Interviewer: The target is a winged helix-turn-helix transcriptional regulator from Pseudomonadota.

Target sequence: MSDSKICEYLDDIRTINVFDQQCAGHMLINHIADKWTLLVIFSLCQGVKRHSQIMAQIQGISPKMLTQTLRKLEAAGLVSREAFAEVPPRVEYRLTEIGESLASPLASLCSWAEDNYSTIKAMWDSHVPAENVA

Starting minibinder: MSLDELATEIYYELRELLPGRPPYRIDVDLRQRDPDHIYLFVELVDSKGKDFAFFADYRIRTKTMDYDVQYLNSDFGEYAEPIRRAVQRVLSKA

Modelled complex:
Amino acid sequence: MSDSKICEYLDDIRTINVFDQQCAGHMLINHIADKWTLLVIFSLCQGVKRHSQIMAQIQGISPKMLTQTLRKLEAAGLVSREAFAEVPPRVEYRLTEIGESLASPLASLCSWAEDNYSTIKAMWDSHVPAENVA
Amino acid sequence: MSLDELATEIYYELRELLPGRPPYRIDVDLRQRDPDHIYLFVELVDSKGKDFAFFADYRIRTKTMDYDVQYLNSDFGEYAEPIRRAVQRVLSKA
């Protein structure tokens, strides 16, 4: 990261206090900073999907957790539910325009993970909890 | 029967089962997970925006179903068992 980018980033951080519960960044974290929420956003970045298609893609998510996650994302304005008046009716989920705008920052985070994969994997493998081996 | 035909049949059974007329919405979403299992999601949304969800994993070979429900109000809660029976009846044709 160049010095000019670092200085610009530091200036932005000095005006933003993510530890203040009323800060927009803090409020966003409360809505999206969990495993299932991020995975649903990633799934819908690929396009419009039905509930069953999202379920099939996200291994380990329960139906209740997926439904709760979709409702939370709807309430946050990041996902919309669209009902089609065909017979039988069909409901599909999509990212809203503001939800789609999250794709770039999230992609940057995933790129960081990919760029550091060898280091991260080695560290996490060496610190993996015993997985309740005992 | 195709999954679309099964979904259509479930939809009409639920429409006959549930009282009144819109403004509630019925979504029936089926997916074949593997040759022996069908995943089903049914969602009912009433005019107040409250919803009821029925989830099932249906095993074709044994004609058995593991299911669960989730809801925000009781308007549709009394229909969980009638819905289960309707779903079981239709999916047994798979």

Designer: All structures and effects discussed here are model predictions, untested by experiment.

Interviewer: What does Gln70Leu do in the binder's fourth strand?

Designer: It is predicted to be beneficial and joins the parent sequence. Both side chains lie against target Lys64 and Thr67, but leucine probably suits their nonpolar portions better than an amide does.

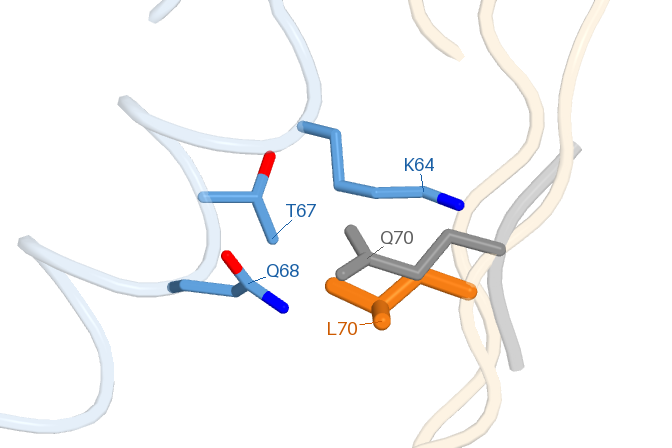
Gln70Leu, with the old side chain gray, the new one orange, and target Lys64, Thr67 and Gln68 blue. The close-ups each come from a single predicted structure, whose polar contacts are dashed; a bond that most other predictions lack is treated as absent in the text.

Interviewer: How about Asp27Asn, Glu43His and Phe55Tyr together?

Designer: This mutant ranks far worse, with no reliable bound structure. In the parent sequence, Asp27 pairs with target Arg50, Glu43 with target Arg71 and Arg81, and Phe55 covers target Pro63, Lys64 and Thr67. Removing two acids from a basic surface is plausibly costly, though the substitutions' shares are unresolved.

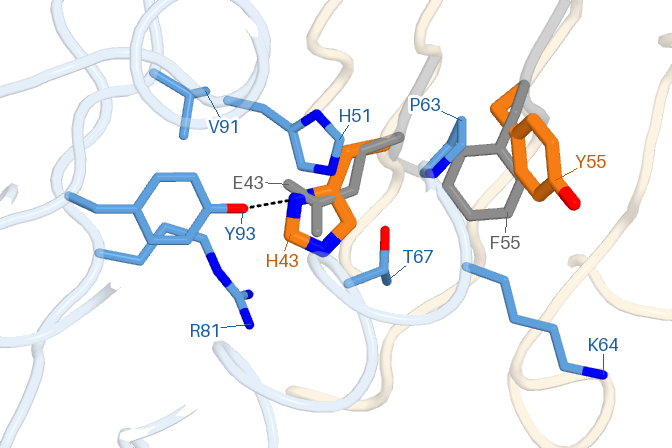
Phe55Tyr and Glu43His, with target Pro63, Lys64 and Arg81.

Interviewer: And Leu30Ala, Tyr39Phe and Ala53Arg?

Designer: Predicted affinity decreases sharply, and the binder's placement becomes uncertain. Its Leu30 and Ala53 only graze the target, whereas Tyr39, on strand two, hydrogen-bonds to target His51. Phenylalanine lacks the necessary hydroxyl, but either other substitution could also contribute.

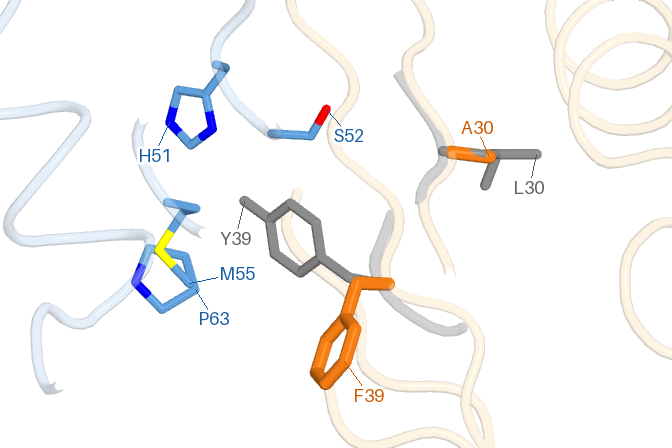
Tyr39Phe and Leu30Ala overlaid on the parent pose, with target His51, Ser52, Met55 and Pro63.

Interviewer: What about reversing a loop charge with Arg25Asp?

Designer: It is predicted to be neutral and is not kept. Contact with target Ala83 gives way to a salt bridge with target Arg81, but binder Asp51 loses its own bridge to that arginine, so the effects may cancel.

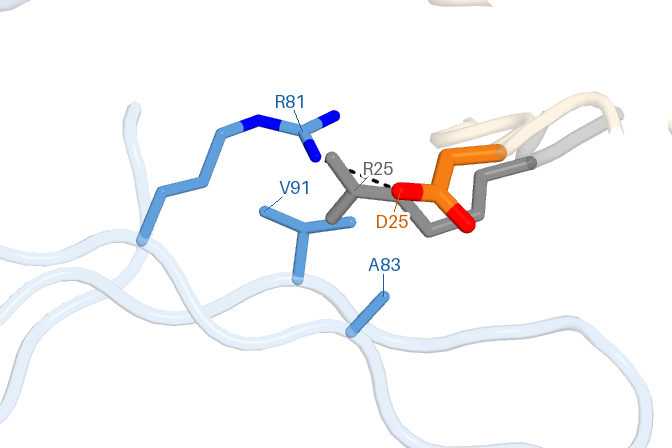
Arg25Asp, with target Arg81, Ala83 and Val91.

Interviewer: How do Thr8Ile, Phe41Gln and Val45Tyr fare?

Designer: They underperform badly in silico, giving no dependable pose. Binder Thr8 and Val45 are peripheral, while Phe41 rests against target His51. Losing that ring is one possible cause, though it is not isolated here.

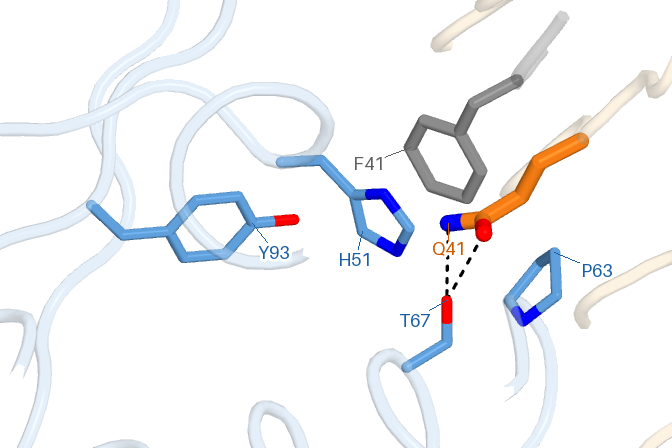
Phe41Gln, with target His51, Pro63, Thr67 and Tyr93.

Interviewer: What if Phe41Gln comes with Asp27Val and Asp68Trp?

Designer: That is predicted to be strongly deleterious, and the binding mode is unresolved. Besides the ring, the binder gives up the acids that pair with target Arg50 and Lys64. Any of these losses could matter.

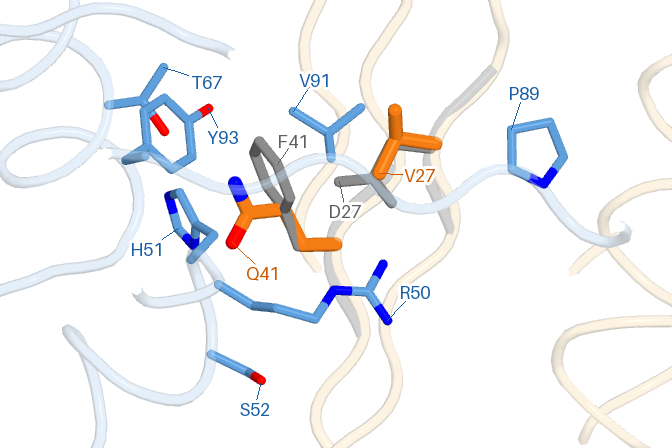
Asp27Val and Phe41Gln overlaid on the parent pose, with target Arg50, His51 and Val91.

Interviewer: And Asp68Tyr alone?

Designer: It ranks worse and cannot be placed with confidence. Tyrosine cannot reproduce the salt bridge from strand four to target Lys64, which suggests that the charge is useful in this parent sequence.

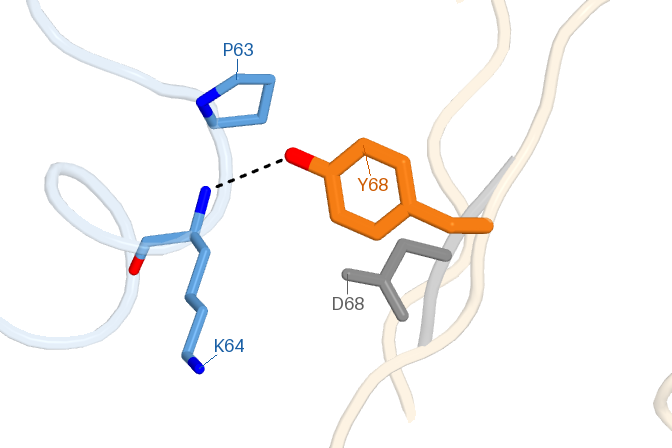
Asp68Tyr, with target Pro63 and Lys64.

Interviewer: What happens with Ile26Ser, Phe55Leu and Leu70Phe?

Designer: Predicted affinity hardly moves, so the parent sequence stays. Binder Leu55 keeps target Pro63 but loses Lys64 and Thr67, while the new Phe70 reaches all three, perhaps compensating. Binder Ser26 settles against target Pro89, and contacts elsewhere are both gained and lost.

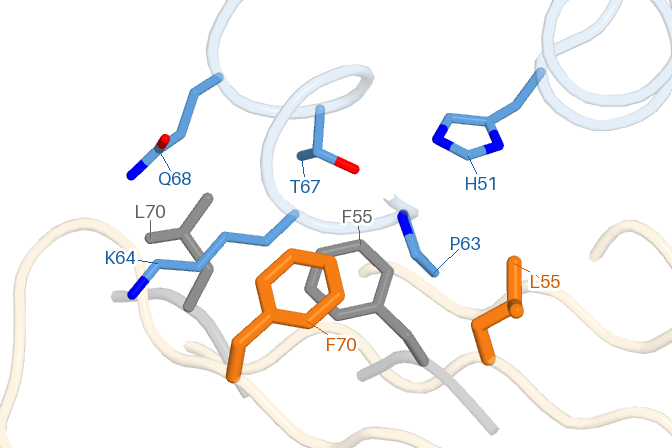
Leu70Phe and Phe55Leu, with target Pro63, Lys64 and Thr67.

Interviewer: What does Tyr11Lys do in the first helix?

Designer: Predicted affinity decreases steeply, with no trustworthy pose. The tyrosine lies against target loop residues Pro88 and Pro89. Aromatic faces pack well on proline rings, and a flexible, charged lysine is probably a poor replacement.

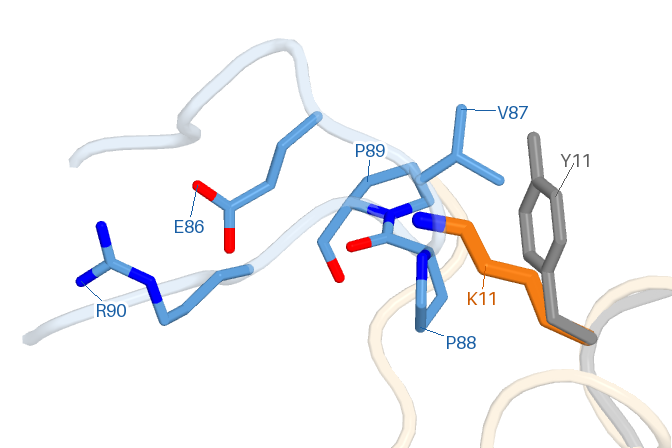
Tyr11Lys overlaid on the parent pose, with target Val87, Pro88 and Pro89.

Interviewer: And Glu43Phe, on strand two?

Designer: The mutant ranks far worse, and no convincing complex emerges. Phenylalanine cannot make glutamate's salt bridges to target Arg71 and Arg81, so this patch appears to need an acid.

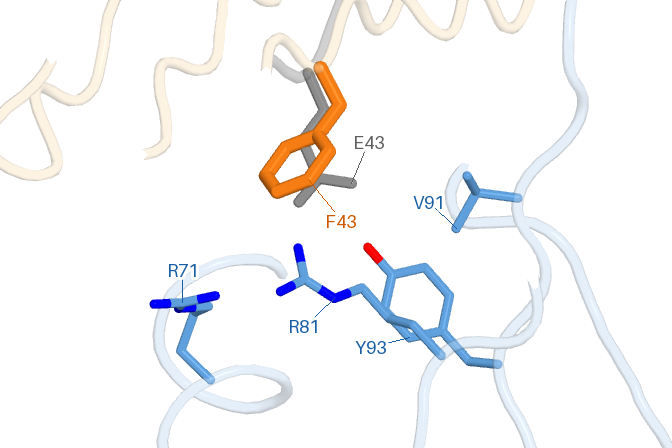
Glu43Phe, with target Arg71, Arg81, Val91 and Tyr93.

Interviewer: What about Val45Glu on the same strand?

Designer: It ranks about level and is set aside. Valine only brushes target Arg81, whereas glutamate forms a salt bridge with it. Binder Glu43 and Asp51 already serve that arginine, so a third acid may be redundant.

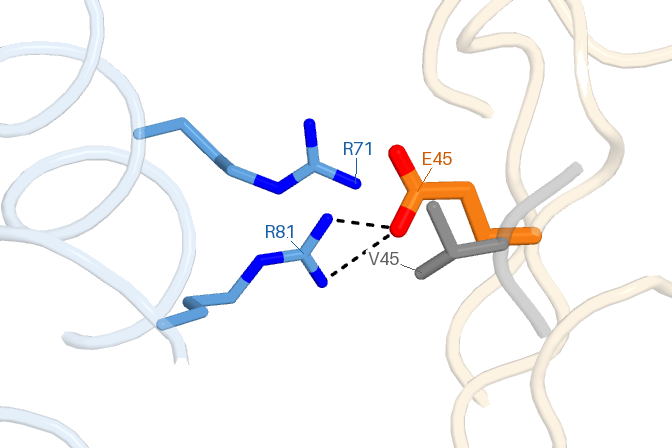
Val45Glu, with target Arg71 and Arg81.

Interviewer: How does Asp51Glu, on strand three, compare?

Designer: Predicted affinity increases, and this becomes the parent sequence. Glutamate keeps the bridges to target Arg71 and Arg81 and also packs against Arg71, so its extra methylene may improve the fit. Binder Thr8 gains contact with target Pro88 too.

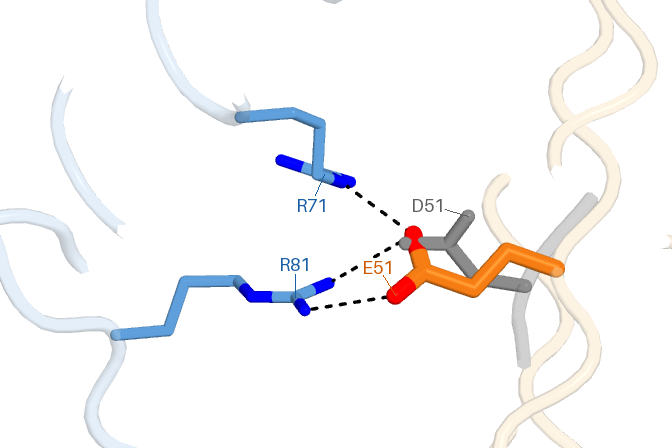
Asp51Glu, with target Arg71 and Arg81.

Interviewer: What does Phe55Tyr do by itself?

Designer: It underperforms by a wide margin in silico. This strand-three ring keeps target Pro63 but loses Lys64 and Thr67. That lysine also loses its salt bridge to binder Asp68 and its hydrogen bond to the backbone of binder Val69. In this background, the added hydroxyl may disturb the local fit.

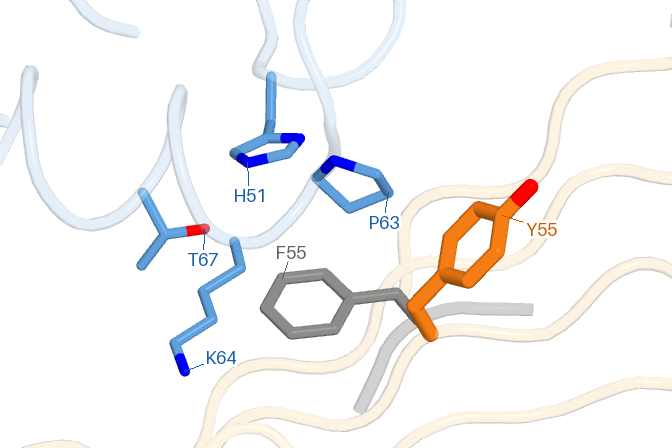
Phe55Tyr, with target His51, Pro63, Lys64 and Thr67.

Interviewer: And Phe55Tyr combined with Arg25Ile and Thr64Ser?

Designer: This mutant ranks better, and all three substitutions carry forward. Binder Ile25 meets target Pro89, replacing an arginine that sits near the like charge of target Arg81. Binder Val28 gains packing on target Pro88 and a backbone hydrogen bond with Pro89. The binder's Tyr55 now reaches target Pro63 and Lys64, while its position 64 makes no steady contact before or after. Less repulsion and a closer fit to the loop may explain the gain, but no single substitution can be credited.

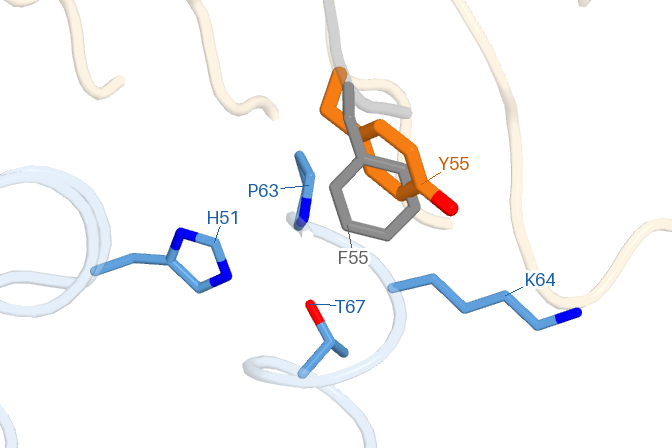
Phe55Tyr in the triple mutant, with target His51, Pro63, Lys64 and Thr67.

Interviewer: What about Ala7Phe, in the first helix?

Designer: It is predicted to be highly deleterious. Phenylalanine contacts target Pro88, which alanine scarcely reaches, and binder Tyr55 gains target His51, while binder Arg31 loses target Ala56. These contacts do not explain so large a drop.

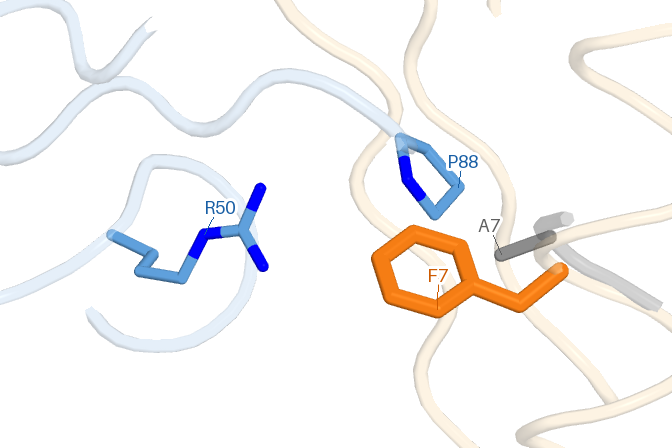
Ala7Phe, with target Arg50 and Pro88.

Interviewer: How does Val28Ile fare on strand one?

Designer: The predicted effect is neutral, so valine stays. Isoleucine loses packing on target Pro89 but keeps the backbone hydrogen bonds to target Arg50 and Pro89.

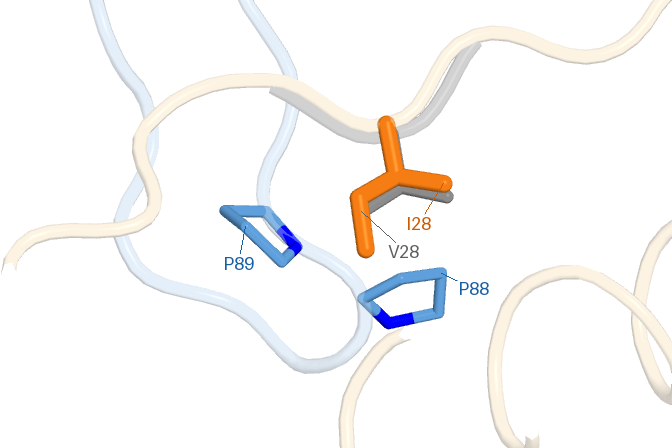
Val28Ile, with target Pro88 and Pro89.

Interviewer: And Val28Met?

Designer: It ranks about the same and is not adopted. Packing on target Pro89 again goes, and a few contacts shift elsewhere, but both hydrogen bonds persist. This position seems to work mainly through its backbone.

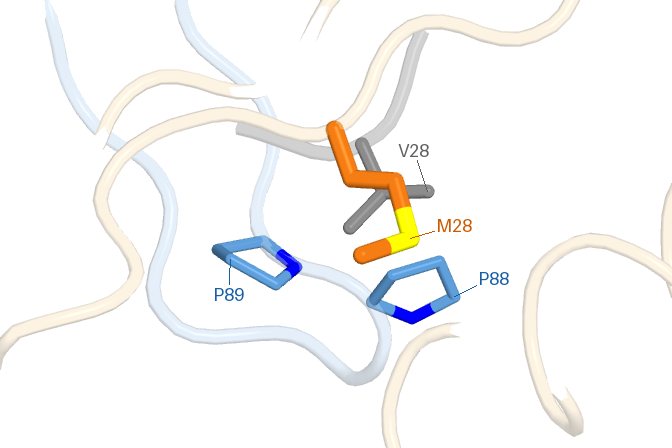
Val28Met, with target Pro88 and Pro89.

Interviewer: What does the loop substitution Tyr71Trp do?

Designer: Predicted affinity is essentially unchanged, and tyrosine remains. Tryptophan still lies against target Arg71 but exchanges the hydrogen bond to it for contact with target Thr67, apparently an even trade.

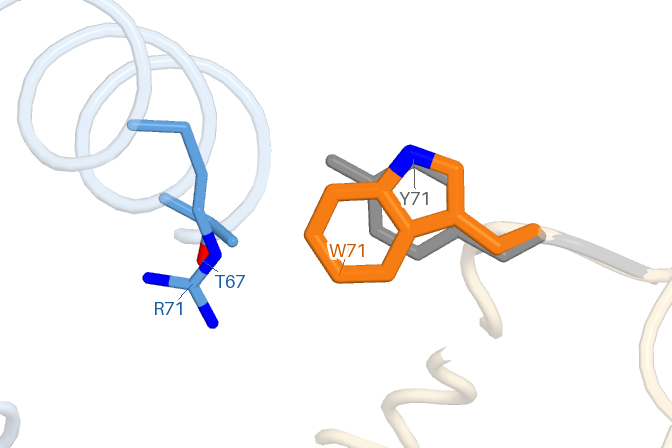
Tyr71Trp, with target Thr67 and Arg71.

Interviewer: And Phe41Trp?

Designer: It matches the parent sequence in silico and is not kept. Either ring rests on target His51, suggesting room for a larger aromatic, although binder Tyr55 loses touch with target Lys64.

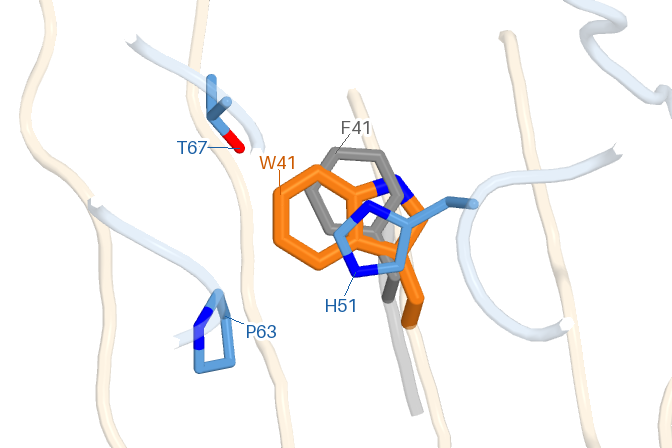
Phe41Trp, with target His51, Pro63 and Thr67.

Interviewer: Which design ranks best overall?

Designer: The one carrying Arg25Ile, Asp51Glu, Phe55Tyr, Thr64Ser and Gln70Leu. It ranks far better than the start, with a confidently predicted interface.

Final sequence: MSLDELATEIYYELRELLPGRPPYIIDVDLRQRDPDHIYLFVELVDSKGKEFAFYADYRIRTKSMDYDVLYLNSDFGEYAEPIRRAVQRVLSKA

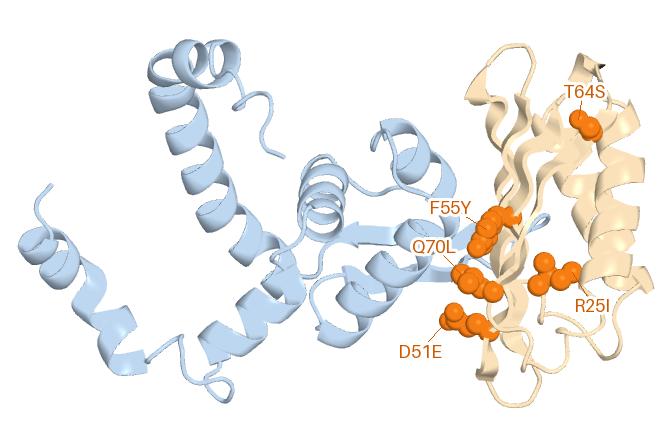
The final complex, with the target pale blue, the binder pale orange and side chains that differ from the start as orange spheres.

Interviewer: What does this target want from a binder?

Designer: The predictions favor acids facing its arginines: binder Asp27 and Asp29 at target Arg50, and binder Glu43 and Glu51 at the target's Arg71 and Arg81 patch. They also favor aromatic rings, with binder Tyr11 on the target's proline loop and binder Tyr39 and Phe41, or Trp41, at target His51. Leucine at binder position 70 suits target Lys64 and Thr67, while position 28 supplies backbone hydrogen bonds and accepts several aliphatic side chains.

They argue against removing the acid at binder position 43 or 68, putting lysine at 11 or placing phenylalanine at 7, and extra acids near target Arg81 bring no gain. Binder position 55 depends on context: tyrosine is strongly disfavored alone, yet belongs to the best design alongside Ile25 and Ser64.